Worked Example: Designing a Minibinder Against an SprT-like Domain-Containing Protein

The target is an SprT-like domain-containing protein from Eubacteriales.

Target sequence: MRDLLKYAAECMAGLDRLGIRYAKDVRFTVNARATSRLGLCRKKGSQYEIEISHLLLDERTPEESLKNTLCHELLHTCYGCMKHTGRWKAYAERVNAAYGLNIKRAAAAGDREIPEELLPKANYLVRCESCGTEYGRQKLSPLIQHPERYRCGKCKGKLNRIK
Starting minibinder sequence: EFLRIKEATDSYGGEVYLTFPEGSDEIIEVSEYDDGEYYIYYVISAEYDSDDDIYELELVEYKDGDEYEVYMDVVLNQ

Predicted starting complex, target first:
Amino acid sequence: MRDLLKYAAECMAGLDRLGIRYAKDVRFTVNARATSRLGLCRKKGSQYEIEISHLLLDERTPEESLKNTLCHELLHTCYGCMKHTGRWKAYAERVNAAYGLNIKRAAAAGDREIPEELLPKANYLVRCESCGTEYGRQKLSPLIQHPERYRCGKCKGKLNRIK
Amino acid sequence: EFLRIKEATDSYGGEVYLTFPEGSDEIIEVSEYDDGEYYIYYVISAEYDSDDDIYELELVEYKDGDEYEVYMDVVLNQ
């Protein structure tokens, strides 16, 4: 497993060289269970926590994926950068250009930072009877237990549990 | 009253689910599923950036008795 704090320090050093000021009091944590939520920055007052999925520390995950995520989330700790527009965007573009990274606001569907072999499969499925779109869940969520309370977001069709 | 669910993709290719009330395009809940759990976020604001085709989400996560602000950009899956 990669050393999260080592990579975080490298990202910070990279921002320092560009003159980009990030928050000094940032806590870095690893989520040992997250497989879809790869990174996020939590803010409470002036305190920040950057949480990284264990999948980004797996040696089979491209190193660039970890760097993109850490720099992305660390930029949120810069003044006025909690939203992905304006200053955050300008900083992300500078980081990408300087270091060959690919920090993005959002990825295209199916364009994942994590190799597919590391991702869990859904244990439960509902499917729209009209358009065939499938919605997967790991647990017996409200959607799986009570699909009759929901409609397909794509076409408003009825949802049926199929697994 | 029914709820609508749309799939979206976050900054890292993660799957995000957006929940809408029937007859409304106002996002009221955001969720992600993960290894037998799913995370639920409550929506403070949701703005659509038509130039980039991105939903800008200002969210709240409740964790360990605390309330945290979280920001997320997502693109709806086709």
């Amino acid at each position: 497993m990669r050393d999260l704090l080592k990579y975080a320090a490298e990202c910070m050093a990279g921002l320092d060289r560009l003159g980009i000021r990030y928050a000094k009091d940032v806590r870095f944590t690893v989520n040992a269970r997250a497989t879809s939520r790869l990174g996020l920055c939590r803010k409470k007052g002036s305190q920040y926590e950057i949480e990284i999925s264990h999948l980004l520390l797996d040696e089979r995950t491209p190193e660039e994926s970890l760097k993109n995520t850490l720099c992305h989330e660390l930029l949120h700790t810069c003044y006025g950068c909690m939203k992905h527009t304006g200053r955050w965007k300008a900083y992300a573009e500078r980081v990408n250009a300087a270091y060959g990274l690919n920090i993005k606001r959002a990825a295209a569907a199916g364009d994942r930072e994590i190799p597919e072999e590391l991702l869990p499969k859904a244990n439960y499925l509902v499917r729209c009877e009209s358009c065939g779109t499938e919605y997967g869940r790991q647990k017996l969520s409200p959607l799986i237990q009570h699909p009759e309370r929901y409609r397909c977001g794509k076409c408003k069709g009825k949802l049926n549990r199929i697994k | 009253e029914f709820l609508r669910i749309k799939e979206a993709t976050d900054s890292y290719g993660g799957e995000v689910y957006l929940t809408f009330p029937e007859g409304s395009d106002e996002i009221i809940e955001v969720s992600e599923y993960d290894d037998g759990e799913y995370y639920i976020y409550y929506v403070i604001s949701a703005e659509y950036d038509s130039d980039d085709d991105i939903y800008e989400l200002e969210l709240v996560e409740y964790k360990d008795g605390d309330e945290y602000e979280v920001y997320m950009d997502v693109v709806l899956n086709q």

Every structure and every outcome below was computed from modeled complexes of target and binder; none was measured in a laboratory.

1. The first candidate carried two substitutions, F2→E and Y39→F. F2, in the binder's N-terminal loop, packed on the target's R149 and R151. Y39, on strand 4, hydrogen-bonded to target N31 and packed on R37. Predicted affinity was essentially unchanged, so the starting design remained the current lead. E2 formed a salt bridge with R151 in place of the aromatic packing, while F39 kept its packing on R37 but, without a hydroxyl, lost the bond to N31. A likely reading is that an acid suits the basic R151 about as well as an aromatic ring does, though the paired change prevents a clean test.

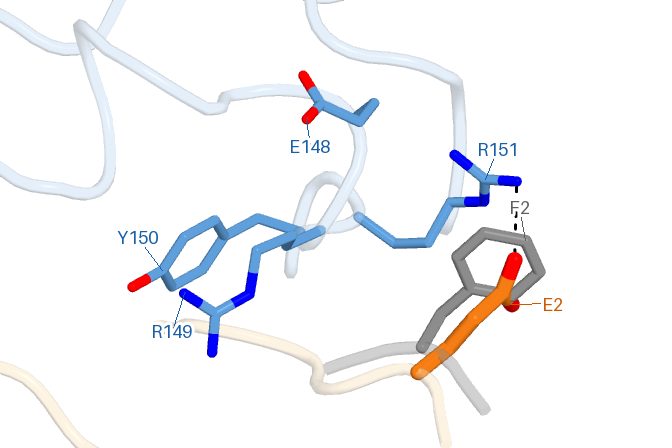
F2→E on the binder, with the old side chain in gray, the new one in orange, and target residues E148, R149, Y150 and R151 in blue. Only one of the repeated predictions is pictured each time, with dashes for its possible hydrogen bonds; some don't hold up in repeat predictions, and the text doesn't count them.

2. The next candidate combined S11→Q with E15→T. S11, in a loop, used its side chain to hydrogen-bond to the backbone of target R105. E15, at the start of strand 2, formed a salt bridge with R112, and its backbone hydrogen-bonded to S36. Predicted affinity fell, and the current lead stayed in place. Q11 packed on H72 instead of bonding to R105. T15 kept the backbone bond to S36 but had no charge to offer R112. The loss of that charge pair may have contributed, but the two substitutions cannot be separated.

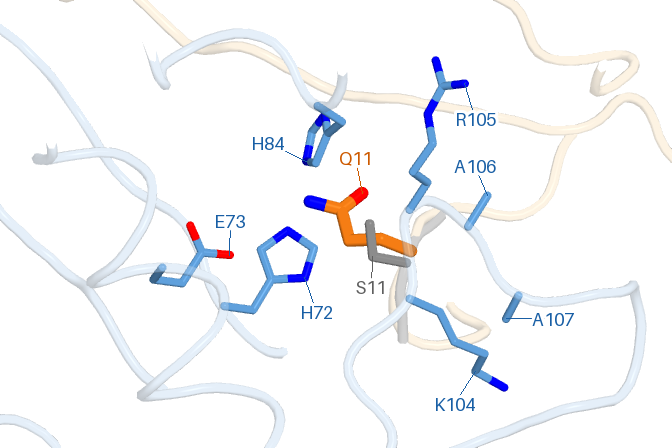
S11→Q, shown with target residues H72, E73, H84, K104, R105, A106 and A107.

3. Y12→H and Y71→S came together in the third candidate. Y12, in the loop after strand 1, packed on target L38, G39, T69, H72 and E113, hydrogen-bonded to E73, and paired through its backbone with E113. Y71, on strand 6, packed on M82 and K83. Predicted affinity rose, and this candidate became the current lead, carrying H12 and S71 forward. H12 kept the bond to E73 and most of the packing, but not the contacts with E113. S71 still touched M82 and added a hydrogen bond to its backbone. Elsewhere, the binder's Y17 gained a hydrogen bond to R137. Both new side chains are smaller yet still polar, which may suit these spots; how much each contributed is unknown.

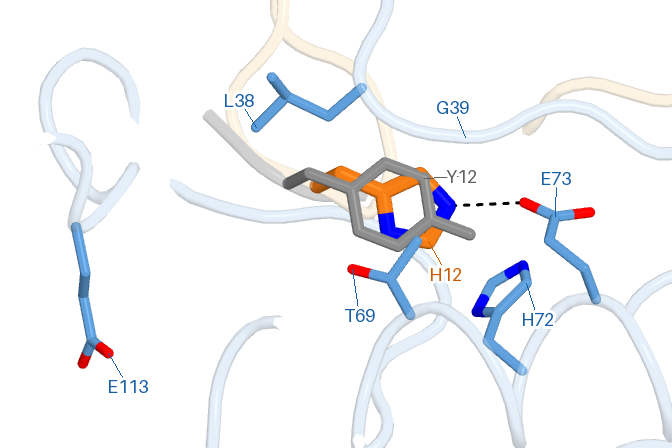
Y12→H, shown with target residues L38, G39, T69, H72, E73 and E113.

4. A single substitution followed: L3→K. L3, on the binder's first strand, paired backbone to backbone with target R149 and R151 and packed on Y150. Predicted affinity held steady, and the current lead was kept. K3 made the same backbone pairing and the same contact with Y150. Because the backbone does much of the work here, the identity of the side chain probably matters little, even when it brings a positive charge.

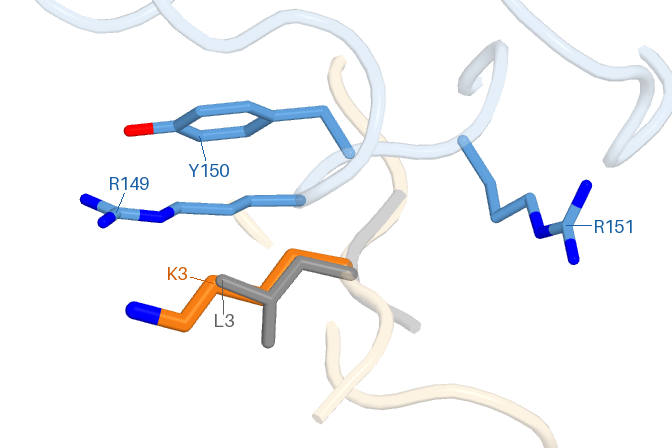
L3→K, shown with target residues R149, Y150 and R151.

5. This candidate joined E7→F to Y41→M. E7, on strand 1, packed on target Y135, and Y41, on strand 4, hydrogen-bonded to R37. Predicted affinity was lower, and the substitutions were dropped. F7 found no lasting contact with the target, and M41 packed on L40 rather than bonding to R37. The backbone pairing of L3 with R149 and R151 disappeared too, as did that of I5 with G153. One plausible inference is that greasy side chains are poor replacements for polar ones beside this arginine-rich surface, but the pair does not show which change did the damage.

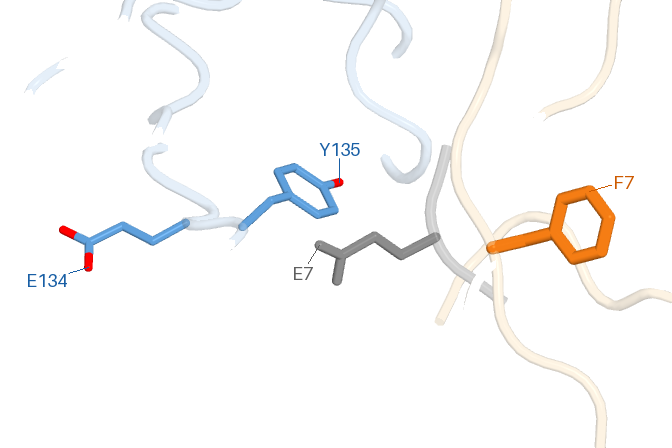
E7→F, shown with target residues E134 and Y135.

6. I5→N was tried with D49→R. I5, in the middle of strand 1, paired through its backbone with target R151 and G153. D49, on strand 4, formed a salt bridge with R105. Predicted affinity dropped, leaving the current lead unchanged. N5 merely grazed P142, and the backbone pairing of I5 and its neighbor L3 was lost, although E7 picked up new contacts with S141, P142 and L143. R49 now sat near R105, so an attraction between opposite charges had become a likely repulsion between like ones. That is a reasonable partial explanation, with the share due to N5 left open.

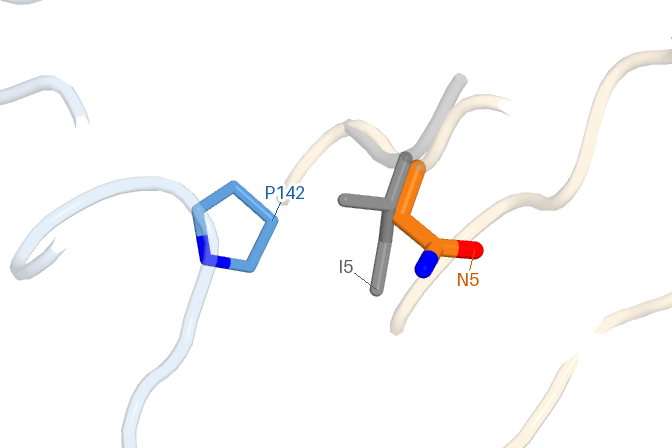
I5→N, with the old binder laid onto the new pose and target residue P142 shown.

7. E1→D and G14→P made up the next candidate. E1, at the very start of the chain, had no lasting contact with the target. G14, at the edge of strand 2, only brushed S36. Predicted affinity fell sharply, and the current lead was retained. D1 came just within reach of R149. P14 packed on S36 and R37, yet the neighboring E15 lost its backbone hydrogen bond to S36, and D10 lost its backbone pairing with A107. Glycine is the smallest residue, so a plausible inference is that a bulkier one crowds this tight spot.

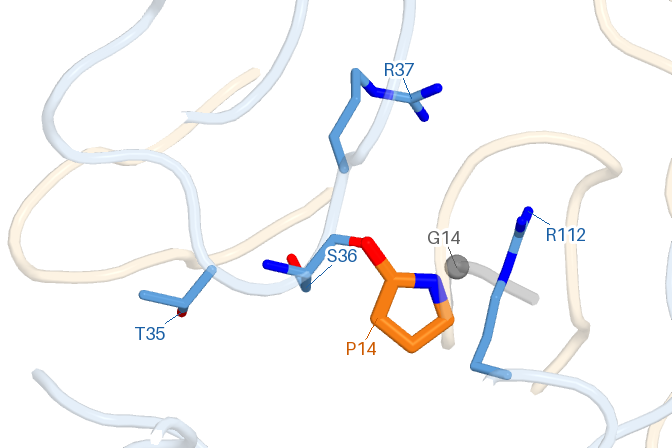
G14→P, shown with target residues T35, S36, R37 and R112.

8. D73→A stood alone. D73, on strand 6, hydrogen-bonded to target H84, formed a salt bridge with R105, and packed on both. Predicted affinity rose, and A73 joined H12 and S71 in the current lead. Alanine still packed on H84 and R105. Meanwhile the binder's E56, on neighboring strand 5, gained packing on K83 and hydrogen bonds to both the side chain and the backbone of H84. It appears that E56 made up for the lost polar contacts, though the contacts alone do not explain why the exchange came out ahead.

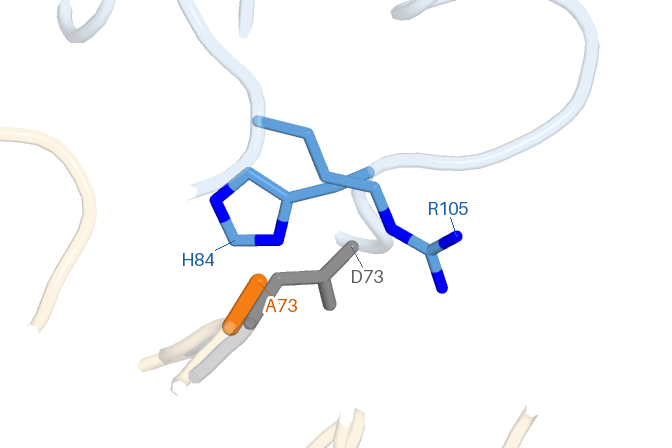
D73→A, shown with target residues H84 and R105.

9. Two conservative changes, D34→N and V70→L, were paired next. D34, at the end of strand 3, packed on A34, T35 and S36 of the target, and its side chain hydrogen-bonded to T35 and to the backbone of T35, S36 and R37. V70, on strand 6, packed on L40 and R42. Predicted affinity did not move appreciably, so the lead stood. N34 kept all three bonds to the target backbone but not the one to the T35 side chain. L70 held on to L40 and let go of R42. Asparagine is close to aspartate in size and is also polar, which probably explains why so many of the bonds survived.

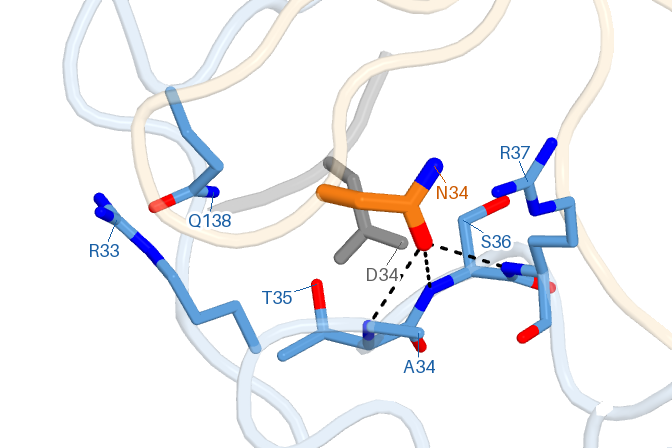
D34→N, shown with target residues R33, A34, T35, S36, R37 and Q138.

10. The tenth candidate carried L3→I and Y68→F. L3 still paired through its backbone with R149 and R151 and packed on Y150. Y68, on strand 6, packed on target R42 and K44. Predicted affinity stayed level, and neither substitution was adopted. Both new residues reproduced the contacts of the old ones. Phenylalanine keeps the aromatic ring of tyrosine, so the hydroxyl of Y68 probably contributes little.

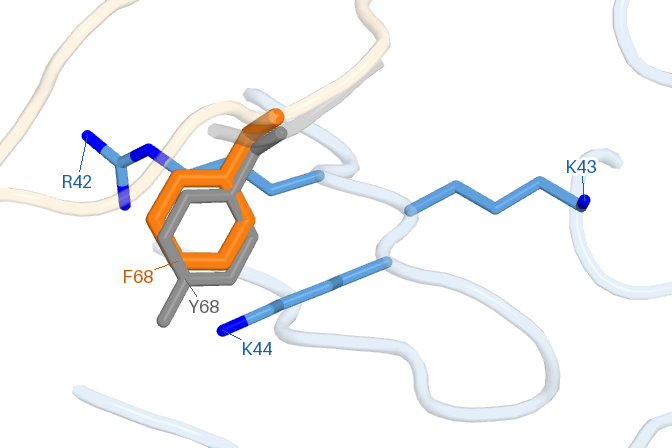
Y68→F, shown with target residues R42, K43 and K44.

11. Here Y39→M was combined with E58→H. Y39 hydrogen-bonded to target N31 and packed on R37, while E58, on strand 5, packed on K83 and formed a salt bridge with it. Predicted affinity was about equal to that of the current lead, which was kept. M39 had only a slight contact with R37, and H58 had no lasting one. The binder's E32 gained a salt bridge with R37, which may have offset part of the loss.

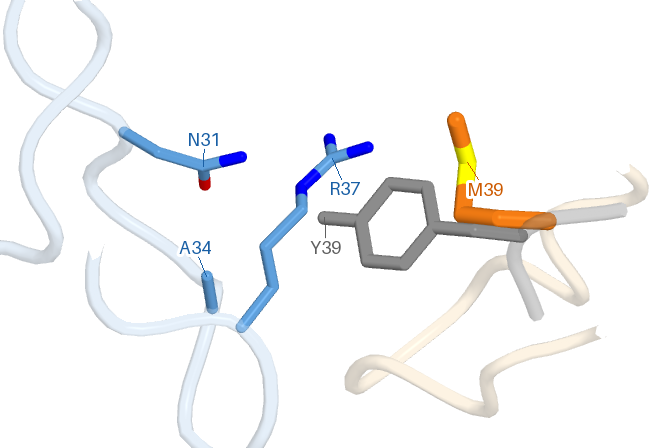
Y39→M, shown with target residues N31, A34 and R37.

12. Y17→F and E58→F were introduced together. Y17, on strand 2, packed on target R137, and E58 made its packing contact and salt bridge with K83. Predicted affinity showed no meaningful change, and the lead remained. F17 packed on R137 just as tyrosine had, and F58 turned to M82. The shared aromatic ring likely accounts for the steady contact at position 17.

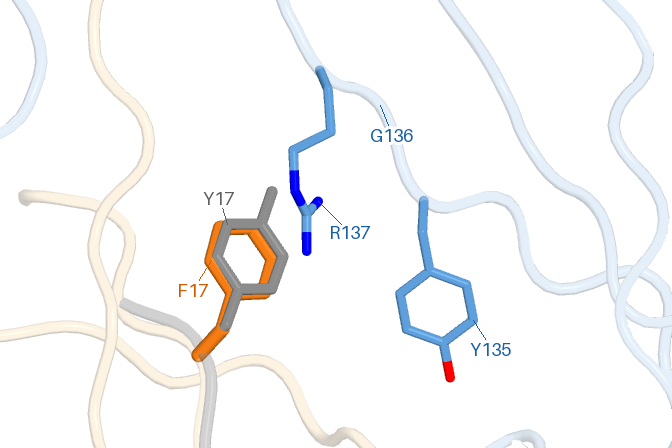
Y17→F, shown with target residues Y135, G136 and R137.

13. L3→H was joined by Y17→I. L3 had its usual backbone pairing with R149 and R151 and its contact with Y150; Y17 again packed on R137. Predicted affinity was nearly the same, and the current lead was not replaced. H3 repeated every contact of L3, and I17 still packed on R137. E7 also gained a salt bridge with R137. Packing on R137 evidently does not require an aromatic ring in the model.

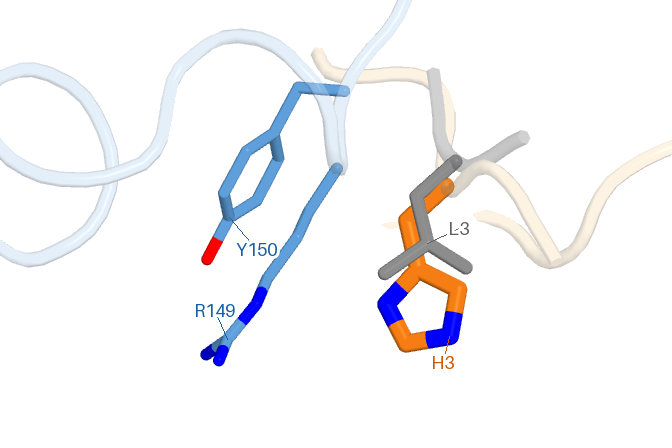
L3→H, shown with target residues R149 and Y150.

14. E7→D and Y33→E were tested as a pair. E7 packed on target Y135, and Y33, on strand 3, packed on R137. Predicted affinity rose, and D7 and E33 entered the current lead. D7 kept its contact with Y135 and added a salt bridge with R137. E33 packed on R137 and Q138, and its side chain hydrogen-bonded to the backbone of Q138 and K139. Nearby, D35 formed a salt bridge with R33. Acidic side chains probably suit this basic stretch of the target, although the gain cannot be divided between the two positions.

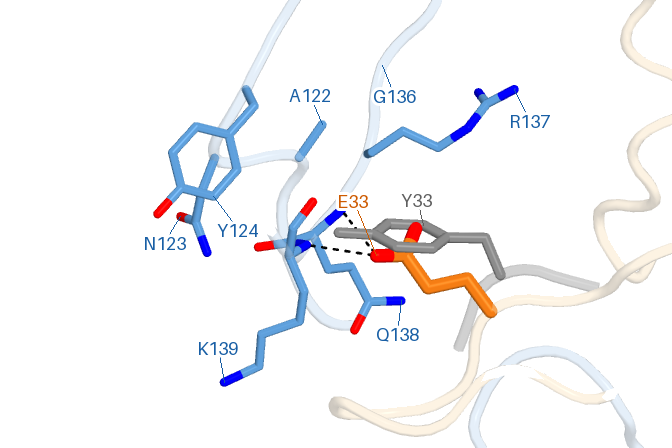
Y33→E, shown with target residues A122, N123, Y124, G136, R137, Q138 and K139.

15. The last candidate combined G14→R with Y17→D. G14 lightly touched target S36 and R112, and Y17 packed on R137. Predicted affinity was much lower, and the current lead was retained. R14 packed on S36 and R37, placing its positive charge close to that of R37. D17 did form a salt bridge with R137, but E69 lost its own with K43, and F2 lost its packing on R149. Crowding at position 14, worsened by like charges, is a likely contributor; the role of D17 is unresolved.

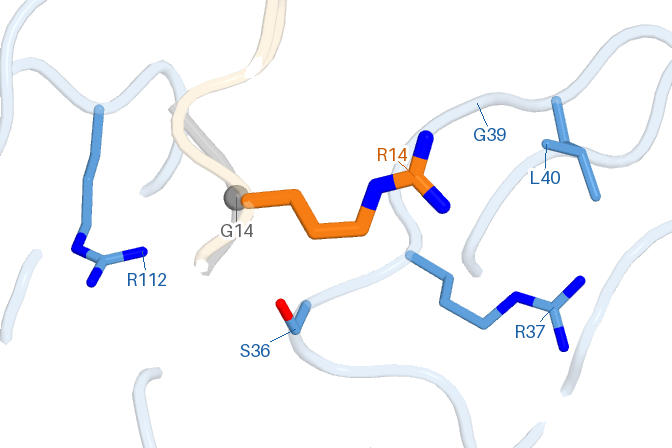
G14→R, shown with target residues S36, R37, G39, L40 and R112.

The best design overall was therefore the lead from candidate 14. It differs from the start by E7→D, Y12→H, Y33→E, Y71→S and D73→A, and its predicted affinity is far higher than that of the starting design.

Final minibinder sequence: EFLRIKDATDSHGGEVYLTFPEGSDEIIEVSEEDDGEYYIYYVISAEYDSDDDIYELELVEYKDGDEYEVSMAVVLNQ

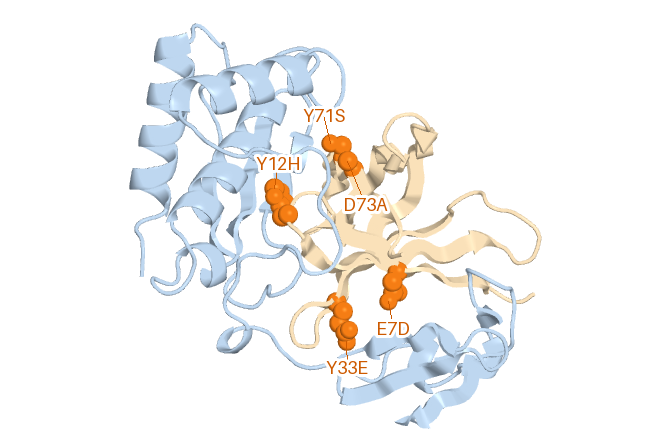
The whole final complex, with the target in pale blue, the binder in pale orange, and the side chains that differ from the start as orange spheres.

What the predictions favor against this target is, first, a binder rich in well-placed acids. The target's surface here is crowded with arginine and lysine, and the final model answers with D7 on R137, E15 on R112, D35 on R33, D49 on R105, and E61 on R37 and R42. Losing the acid at 15 or reversing the charge at 49 accompanied lower predicted affinity, each time alongside a second change. Yet more acid is not always better: replacing D73 with alanine, on its own, raised predicted affinity, and E58 could be exchanged in pairs without visible cost.

Second, strand 1 should keep its backbone pairing with R149, R151 and G153. Position 3 accepted leucine, lysine, isoleucine or histidine while that pairing held. Position 5 is best left as isoleucine, since asparagine there, together with a change at 49, came with lost pairing.

Third, side chains should match their surroundings. A histidine at 12 beside E73, a serine at 71 near M82, and a glutamate at 33 reaching the backbone of Q138 and K139 all belong to the favored design, though each arrived with a partner. Positions 17 and 39 tolerated other uncharged side chains that could still touch R137 or R37.

Finally, glycine at 14 is worth protecting. Proline and arginine there both appeared in candidates with sharply lower predicted affinity, and although each had a partner, avoiding bulk at that spot is the cautious choice.